Student: The target is a BON domain-containing protein from Rhizobiaceae: MLFPVLSNGVLTPDLGSTEATIACVLAYTYGLEECRIDVSVRDDHVLLSGTAPSCEAIEMAIGIAADLSPRRVVSDIEIVAPTAA

The starting antibody Fv, numbered sequentially along each chain, is: VH: EVQLVQSGAEVKKPGESLKISCKGSGYRSTVGNAGWVRQMPGKGLEWMGDIFLIGGKTYYSEKFKVQVTISADKSISTAYLQWSSLKASDTAMYYCARTVDYSELNFAYWGQGTLVTVSS VL: DIVMTQTPLSLSVTPGQPASISCRSSQSLLDEDGKNLLHWYLQKPGQSPQLLIYEASNRDEGVPDRFSGSGSGTDFTLKISRVEAEDVGVYYCMQSYGSSLTFGQGTKVEIK

Co-folded model of the target and the binder:
């Protein structure tokens, strides 16, 4: 099992390794606990999809992914209001 | 629905600095990417670069990346394009454009344009 | 950068007749989700550009149905079924597949 060393937030040449790193950071980020975010790294883009409780959560996730990759980040994350307020 | 209003026309001399602005207003005016598009007199459209309004990450056309700086102030929904030292060849119309959301880079909203004239 | 080539560069059309504009990319614009990241804009004289067609074939809100887009991969077409006087202007394709966005050279449409 190899853990690539992050340098400038980009994992190369393995697209799956970059994908795993972004997903891991999002999963352990305080404030994103109610999100269900899937990460897909494509040729020129990082796609985030899934659900989040607010626009602020989506924006935080996008910002983190953008810091971890030179690729453009796009989002299909949907807002799902919490069931109990 | 986002409306984009750009700063007014500029007449400058070579070597002067300039910063032009594009203010968005309306529903979701802080969402997406803000782009800058140059149109030289009688010529086509050229993408100069764009900025992700939330994180401030910028992407530049290779042609423009050392010539201009793109920035934004999310708190007032405003994107900027600036030159540290203008050249006569910078004479052009400059449009700002915005995406609808974070999913696609099709520019659905456009400002009215800012004419920049650089001459002695 | 992905090069976008439009043909023709100029088109003179009798009112009421169809018009067709071609856009060819130097590489495929089809993404993993089956979307063609190719968009069409119209710039009427003295106006800002306006989005007509996004993702090759979807009309933007308020765009008349006489405009249609088709194509996939590297070859795309914008058609106007019956050209009207208000359709005069320069038509551009633009790709958003790459991290650098590029426009075609433009096709000037005039009424004859």
């Amino acid at each position: 099992m190899l853990f690539p060393v992050l340098s400038n937030g980009v994992l190369t040449p393995d697209l799956g390794s970059t994908e795993a790193t972004i997903a891991c950071v999002l999963a352990y980020t305080y404030g994103l606990e109610e999100c269900r975010i899937d990460v897909s790294v494509r040729d020129d883009h990082v796609l985030l999809s899934g659900t989040a409780p607010s626009c602020e959560a989506i924006e935080m996730a996008i910002g983190i992914a953008a810091d971890l990759s030179p690729r453009r980040v796009v989002s299909d994350i949907e807002i799902v209001a919490p069931t109990a307020a | 629905e986002v409306q984009l209003v750009q700063s007014g026309a500029e007449v400058k001399k070579p070597g002067e600095s300039l910063k032009i602005s594009c203010k968005g207003s309306g529903y979701r005016s802080t969402v997406g990417n803000a782009g800058w598009v140059r149109q030289m007199p009688g010529k086509g459209l050229e993408w100069m670069g764009d900025i992700f309004l939330i994180g401030g990450k910028t992407y530049y056309s290779e042609k423009f990346k050392v010539q201009v700086t793109i920035s934004a102030d999310k708190s007032i929904s405003t994107a900027y394009l600036q030159w540290s030292s203008l050249k006569a060849s910078d004479t052009a119309m400059y449009y700002c454009a915005r995406t609808v959301d974070y999913s696609e880079l099709n520019f659905a909203y456009w400002g009215q344009g800012t004419l920049v004239t650089v001459s002695s | 950068d992905i090069v976008m080539t439009q043909t023709p560069l100029s088109l003179s059309v009798t009112p009421g007749q169809p018009a067709s504009i071609s856009c060819r990319s130097s590489q495929s614009l089809l993404d993993e989700d089956g979307k063609n990241l190719l968009h069409w804009y119209l710039q009427k004289p003295g106006q800002s550009p306006q989005l007509l067609i996004y993702e090759a074939s979807n009309r933007d809100e308020g765009v008349p149905d006489r405009f249609s887009g088709s194509g996939s991969g590297t070859d795309f077409t914008l058609k106007i079924s019956r050209v009207e006087a208000e359709d005069v202007g320069v038509y551009y394709c633009m790709q958003s597949y790459g991290s650098s966005l590029t426009f075609g050279q433009g096709t000037k449409v005039e009424i004859k």

All structures here are modeled, so every effect on binding is a prediction rather than a measurement.

What happens with VH Phe52Arg and VL Gly98Glu together?

Tutor: Predicted affinity is about the same, so the starting Fv remains the working design. VH Arg52 rests against target Ile62 as the phenylalanine does, perhaps through its aliphatic stem. VL Glu98, like the glycine, only grazes the target.

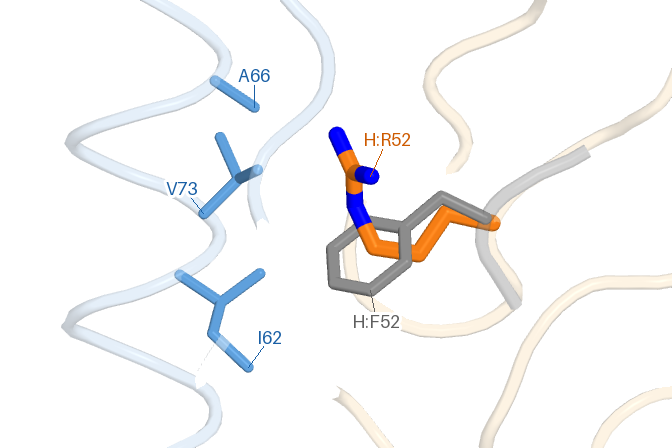
VH Phe52Arg is shown with the old side chain in gray, the new one in orange, and target Ile62, Ala66 and Val73 in blue. Throughout, dashed lines are the polar contacts of just the one model drawn; the description keeps to bonds found in a majority of the models.

Student: What about VH Gly55Ser, in CDR-H2?

Tutor: It is predicted to boost binding and joins the working design. The glycine has no steady contact, and the serine merely brushes target Ala66. Elsewhere, VH Arg28 gains a salt bridge to target Glu59, while VH Phe52 and Ile54 reach target Val73 and Ile62, respectively. The benefit may be indirect, with a less flexible residue steadying the loop.

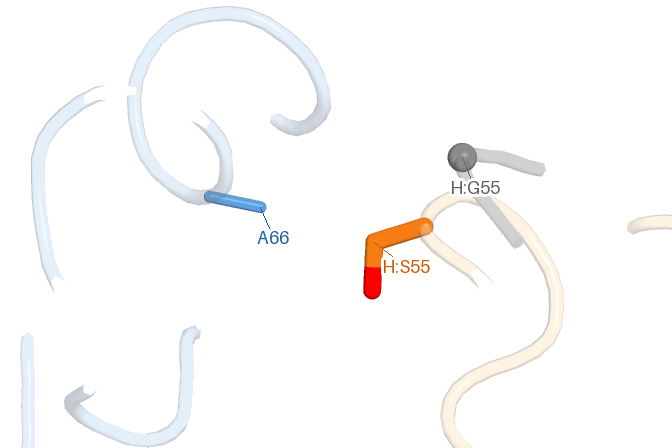
VH Gly55Ser is shown beside target Ala66.

Student: How does VH Asp50Asn fare in the same loop?

Tutor: Predicted affinity decreases sharply, so the aspartate stays. VH Asp50 forms a salt bridge with target Arg72, and asparagine has a similar shape without the charge. Losing that pairing is a plausible cause, though the variant cannot be placed reliably on the target.

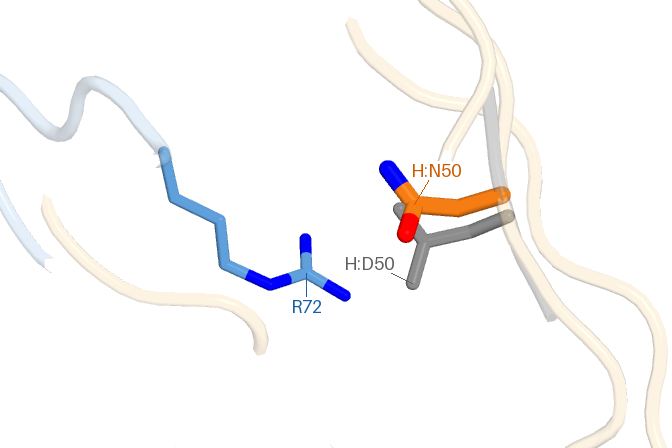
VH Asp50Asn is overlaid on the working design's pose, with target Arg72.

Student: And VH Asp50Gly?

Tutor: That variant is far inferior by the score and is dropped. Glycine leaves no side chain to pair with target Arg72. Again the binding arrangement is uncertain, so this explanation rests on what the aspartate does.

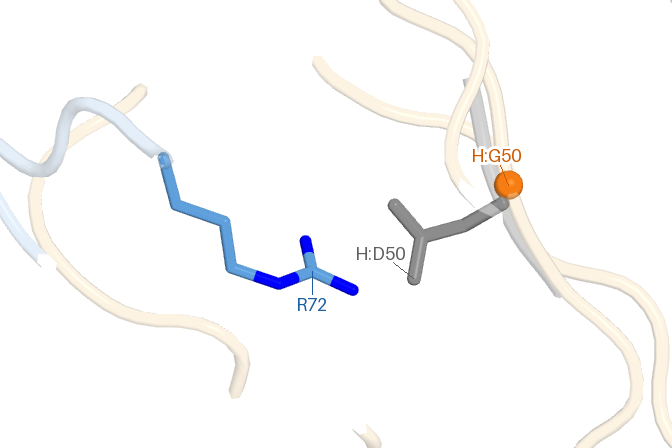
VH Asp50Gly is superimposed on the working design's pose, with target Arg72.

Student: What comes of combining VH Ile54Tyr with VH Leu105Pro?

Tutor: Predicted affinity increases, and both substitutions carry forward. VH Ile54 lies against Glu59 and Ile62 on a target helix, whereas the broader tyrosine covers target Glu59 and Met60. In CDR-H3, the proline keeps the leucine's contact with target Arg72.

Around them, VH Arg28 meets target Cys55, VH Thr30 hydrogen-bonds to target Glu59, and VH Phe52 trades target Val73 for Glu59. The fit along the helix seems closer, but this variant cannot divide the credit between the two substitutions.

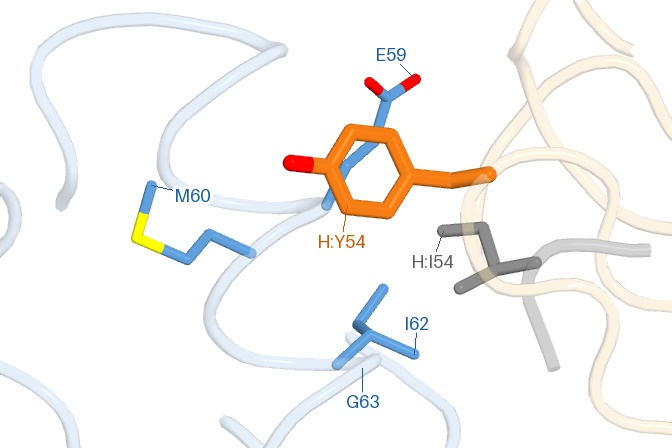
VH Ile54Tyr is shown with target Glu59, Met60, Ile62 and Gly63.

Student: What does VH Tyr54Arg do?

Tutor: It is predicted to diminish binding greatly, so the tyrosine stays. The arginine makes a salt bridge to target Glu59 but gives up target Met60. VH Arg28 and Thr30 also lose their bonds to that glutamate, and VH Arg28 leaves target Cys55. The new charge may be competing for a partner that is already well served.

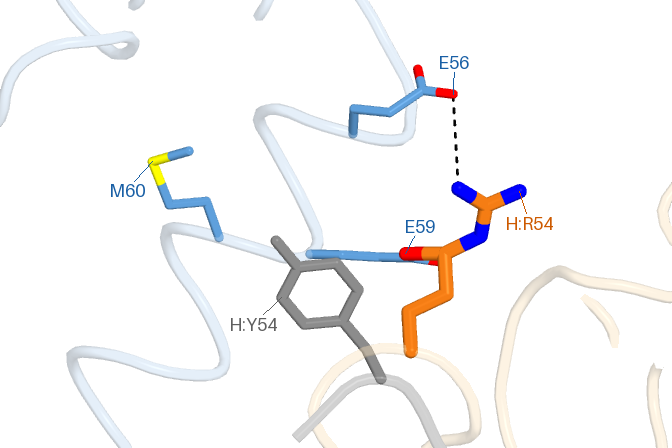
VH Tyr54Arg appears with target Glu56, Glu59 and Met60.

Student: And VH Pro105Ile?

Tutor: This variant is inferior by the score, and the proline is kept. Proline sits against target Arg72, while isoleucine hardly reaches it, and VH Lys57 loses its packing against target Ala66. Proline's constrained backbone may hold CDR-H3 in a suitable shape.

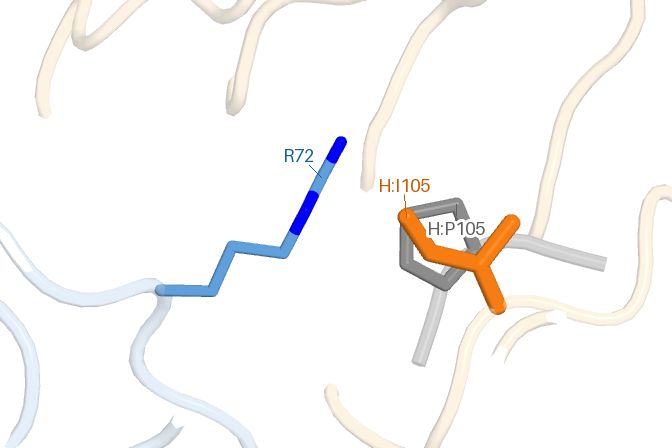
VH Pro105Ile is shown beside target Arg72.

Student: How about VH Arg28Ser with VH Tyr54Val?

Tutor: Predicted affinity decreases, so neither is adopted. In CDR-H1, VH Arg28 touches target Cys55 and forms salt bridges with target Glu56 and Glu59, while serine holds no lasting contact. The valine meets target Glu59 and Ile62 but misses Met60. VH Phe52 also slips off target Glu59, and VH Pro105 off target Arg72. Either substitution, or both, could be responsible.

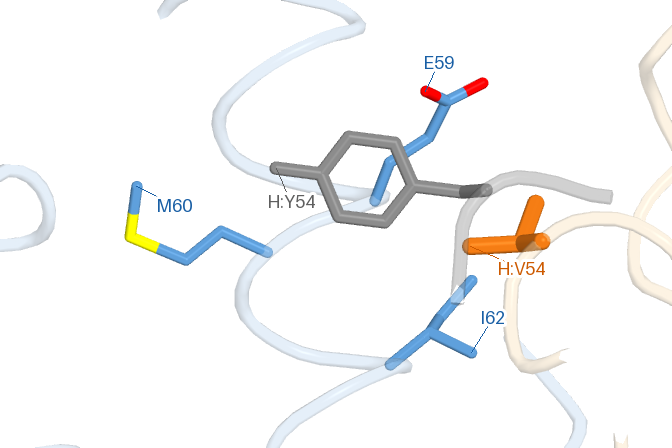
VH Tyr54Val appears with target Glu59, Met60 and Ile62.

Student: What is the effect of VL Ser99Thr, in CDR-L3?

Tutor: The variant is superior by the score and becomes the working design. Both residues hydrogen-bond to target Arg72 through their own backbone, but threonine lacks serine's bonds to the backbone of target Asp44 and Arg72. VL Asp33 moves away from target Asp76, which may ease repulsion, yet other acidic binder residues approach target Asp43 and Asp44. The contacts do not clearly explain the gain.

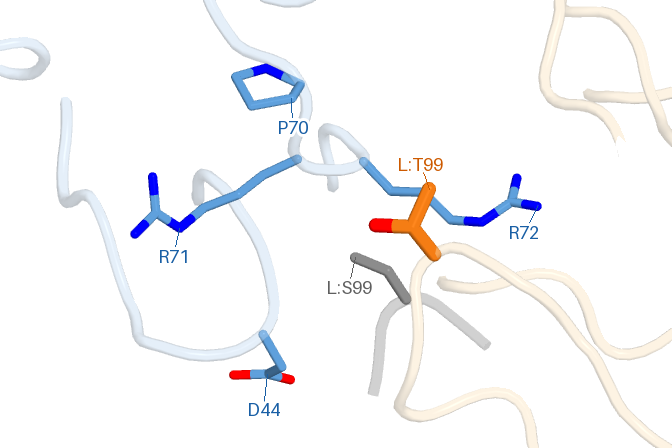
VL Ser99Thr is shown with target Asp44, Pro70, Arg71 and Arg72.

Student: What about VH Asn33Tyr, in CDR-H1?

Tutor: It is predicted to diminish binding and is set aside. The asparagine only skims target Arg72, and the much larger tyrosine just skims target Arg72 and Val73. Such faint contacts leave the loss unexplained.

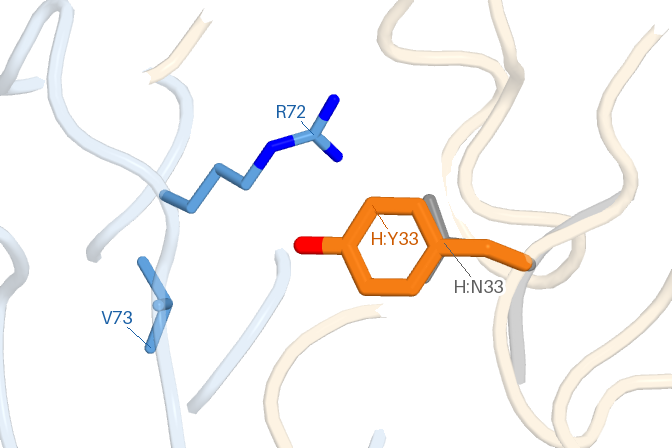
VH Asn33Tyr appears beside target Arg72 and Val73.

Student: Suppose VH Tyr59His is paired with VL Asp31Ser?

Tutor: Predicted affinity decreases steeply, and the working design stands. Histidine still leans on target Arg72 but lacks tyrosine's hydrogen bond to the backbone of target Arg71, probably because it is shorter. The VL serine removes a negative charge near target Asp44 and makes no stable contact. VH Arg28 and Thr30 also lose their hold on the target helix. Any relief from repulsion seems outweighed, though neither substitution can be blamed alone.

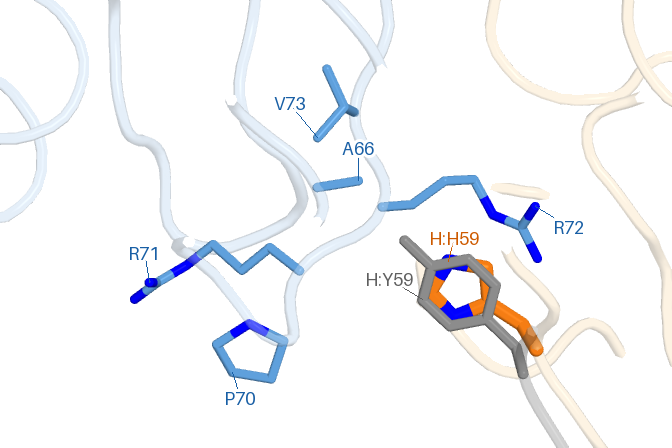
VH Tyr59His is shown with target Ala66, Pro70, Arg71, Arg72 and Val73.

Student: What happens with VH Tyr54Ile, which restores the starting residue?

Tutor: It is inferior by the score, so the tyrosine remains. In the working design the ring spans target Glu56, Glu59 and Met60, while isoleucine reaches only Glu59. VH Thr30 and Phe52 lose their contacts with that glutamate too. This single substitution indicates that the tyrosine contributes in its own right, probably by covering more of the helix.

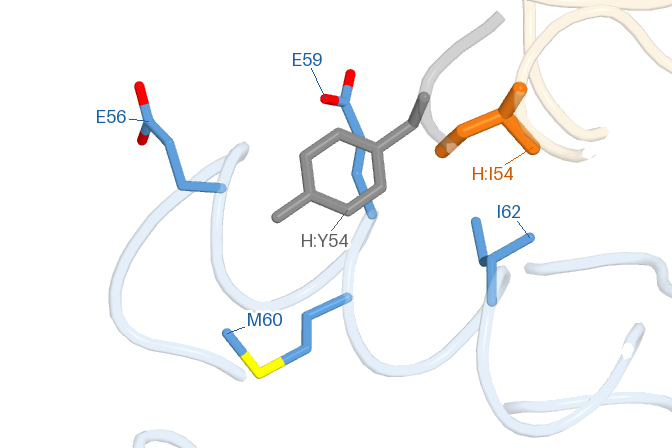
VH Tyr54Ile appears with target Glu56, Glu59, Met60 and Ile62.

Student: And VL Leu101Tyr, in CDR-L3?

Tutor: Predicted affinity is essentially unchanged, and the leucine stays. Where leucine scarcely meets target Arg72, tyrosine lies against it and forms a hydrogen bond, and other VL residues gain contacts with target His45, Arg71 and Arg72. However, VH Arg28 and Thr30 let go of the helix, so gains on one side may cancel losses on the other.

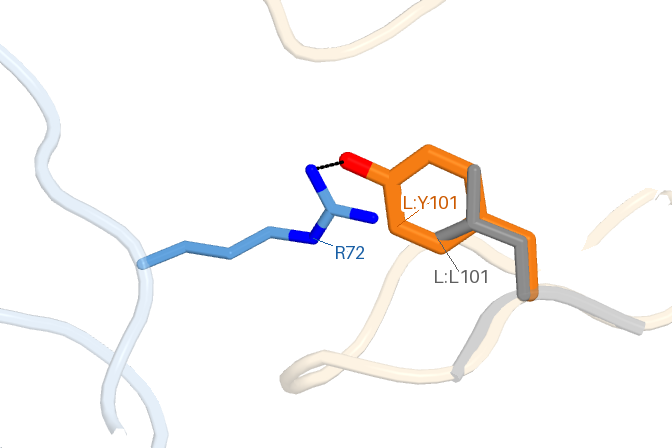
VL Leu101Tyr is shown beside target Arg72.

Student: How does VL Glu32Pro fare, in CDR-L1?

Tutor: It is about level by the score and is not carried forward. Proline still rests on target Arg42, giving up the glutamate's salt bridge to it but also removing a negative charge near target Asp43. Lost attraction and reduced repulsion may roughly balance.

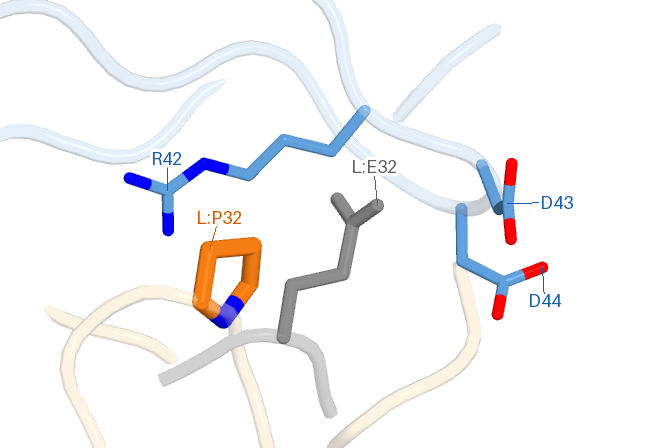
VL Glu32Pro appears with target Arg42, Asp43 and Asp44.

Student: What does VH Asp50Glu do?

Tutor: It is predicted to diminish binding severely, so the aspartate is retained. Glutamate keeps the salt bridge with target Arg72, yet VH Arg28 loses target Cys55 and Glu59, and VH Thr30 loses its bond to the latter. The extra methylene may shift how the Fv sits. With the asparagine and glycine variants, this suggests that both charge and length matter here.

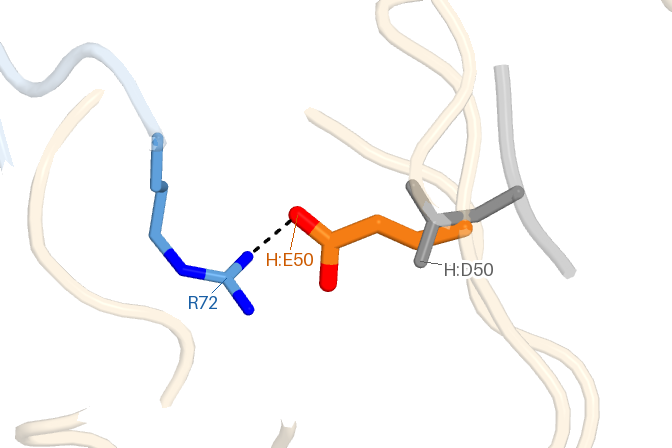
VH Asp50Glu is shown beside target Arg72.

Student: And VH Arg28Ser on its own?

Tutor: Predicted affinity decreases, and the arginine stays. Serine keeps neither the contact with target Cys55 nor the salt bridge to target Glu59. VH Thr30 and Phe52 also lose that glutamate, and VH Tyr54 loses target Met60. New contacts with target Arg72 and Val73 apparently do not compensate. The long, positive side chain may help seat its neighbors on the helix.

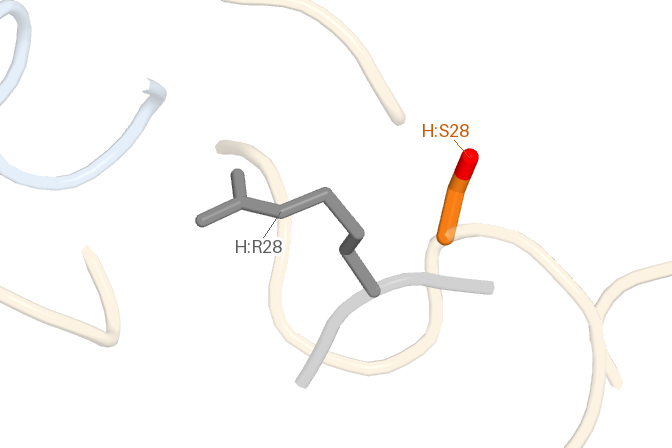
VH Arg28Ser is shown with the earlier binder overlaid on the variant's pose, with no target residue close enough to draw.

Student: Which design is best overall?

Tutor: The one carrying VH Ile54Tyr, Gly55Ser and Leu105Pro with VL Ser99Thr. It is far superior to the start by the score, and its predicted interface is moderately confident. Its sequence is: VH: EVQLVQSGAEVKKPGESLKISCKGSGYRSTVGNAGWVRQMPGKGLEWMGDIFLYSGKTYYSEKFKVQVTISADKSISTAYLQWSSLKASDTAMYYCARTVDYSEPNFAYWGQGTLVTVSS VL: DIVMTQTPLSLSVTPGQPASISCRSSQSLLDEDGKNLLHWYLQKPGQSPQLLIYEASNRDEGVPDRFSGSGSGTDFTLKISRVEAEDVGVYYCMQSYGTSLTFGQGTKVEIK

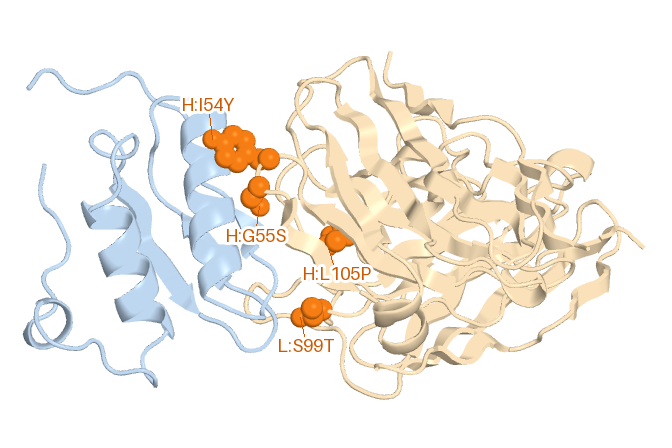
The whole final complex is shown with the target in pale blue, the binder in pale orange and the side chains that differ from the start as orange spheres.

Student: What does this target want from a binder?

Tutor: The predictions favor a hold on two main patches. At target Arg72, they favor a short acidic side chain, VH Asp50, with VH Tyr59 and Pro105 packed against the arginine. At the helix around target Glu59, they favor a long positive residue at VH 28, a hydrogen-bonding one at VH 30 and a broad aromatic one at VH 54.

VH Phe52 and Tyr102 add packing on target Ile62, and VH Tyr102 also pairs backbone to backbone with target Ser75. VL Glu32 and Asp33 form salt bridges with target Arg42, though the first appears dispensable. Serine at VH 55 and threonine at VL 99 are favored for less clear reasons.

The predictions argue against neutralizing or lengthening VH Asp50, shortening VH Arg28 to serine, or placing arginine or isoleucine at VH 54, isoleucine at VH 105 or tyrosine at VH 33. They also show no gain from a new salt bridge or hydrogen bond that costs the network around target Glu59.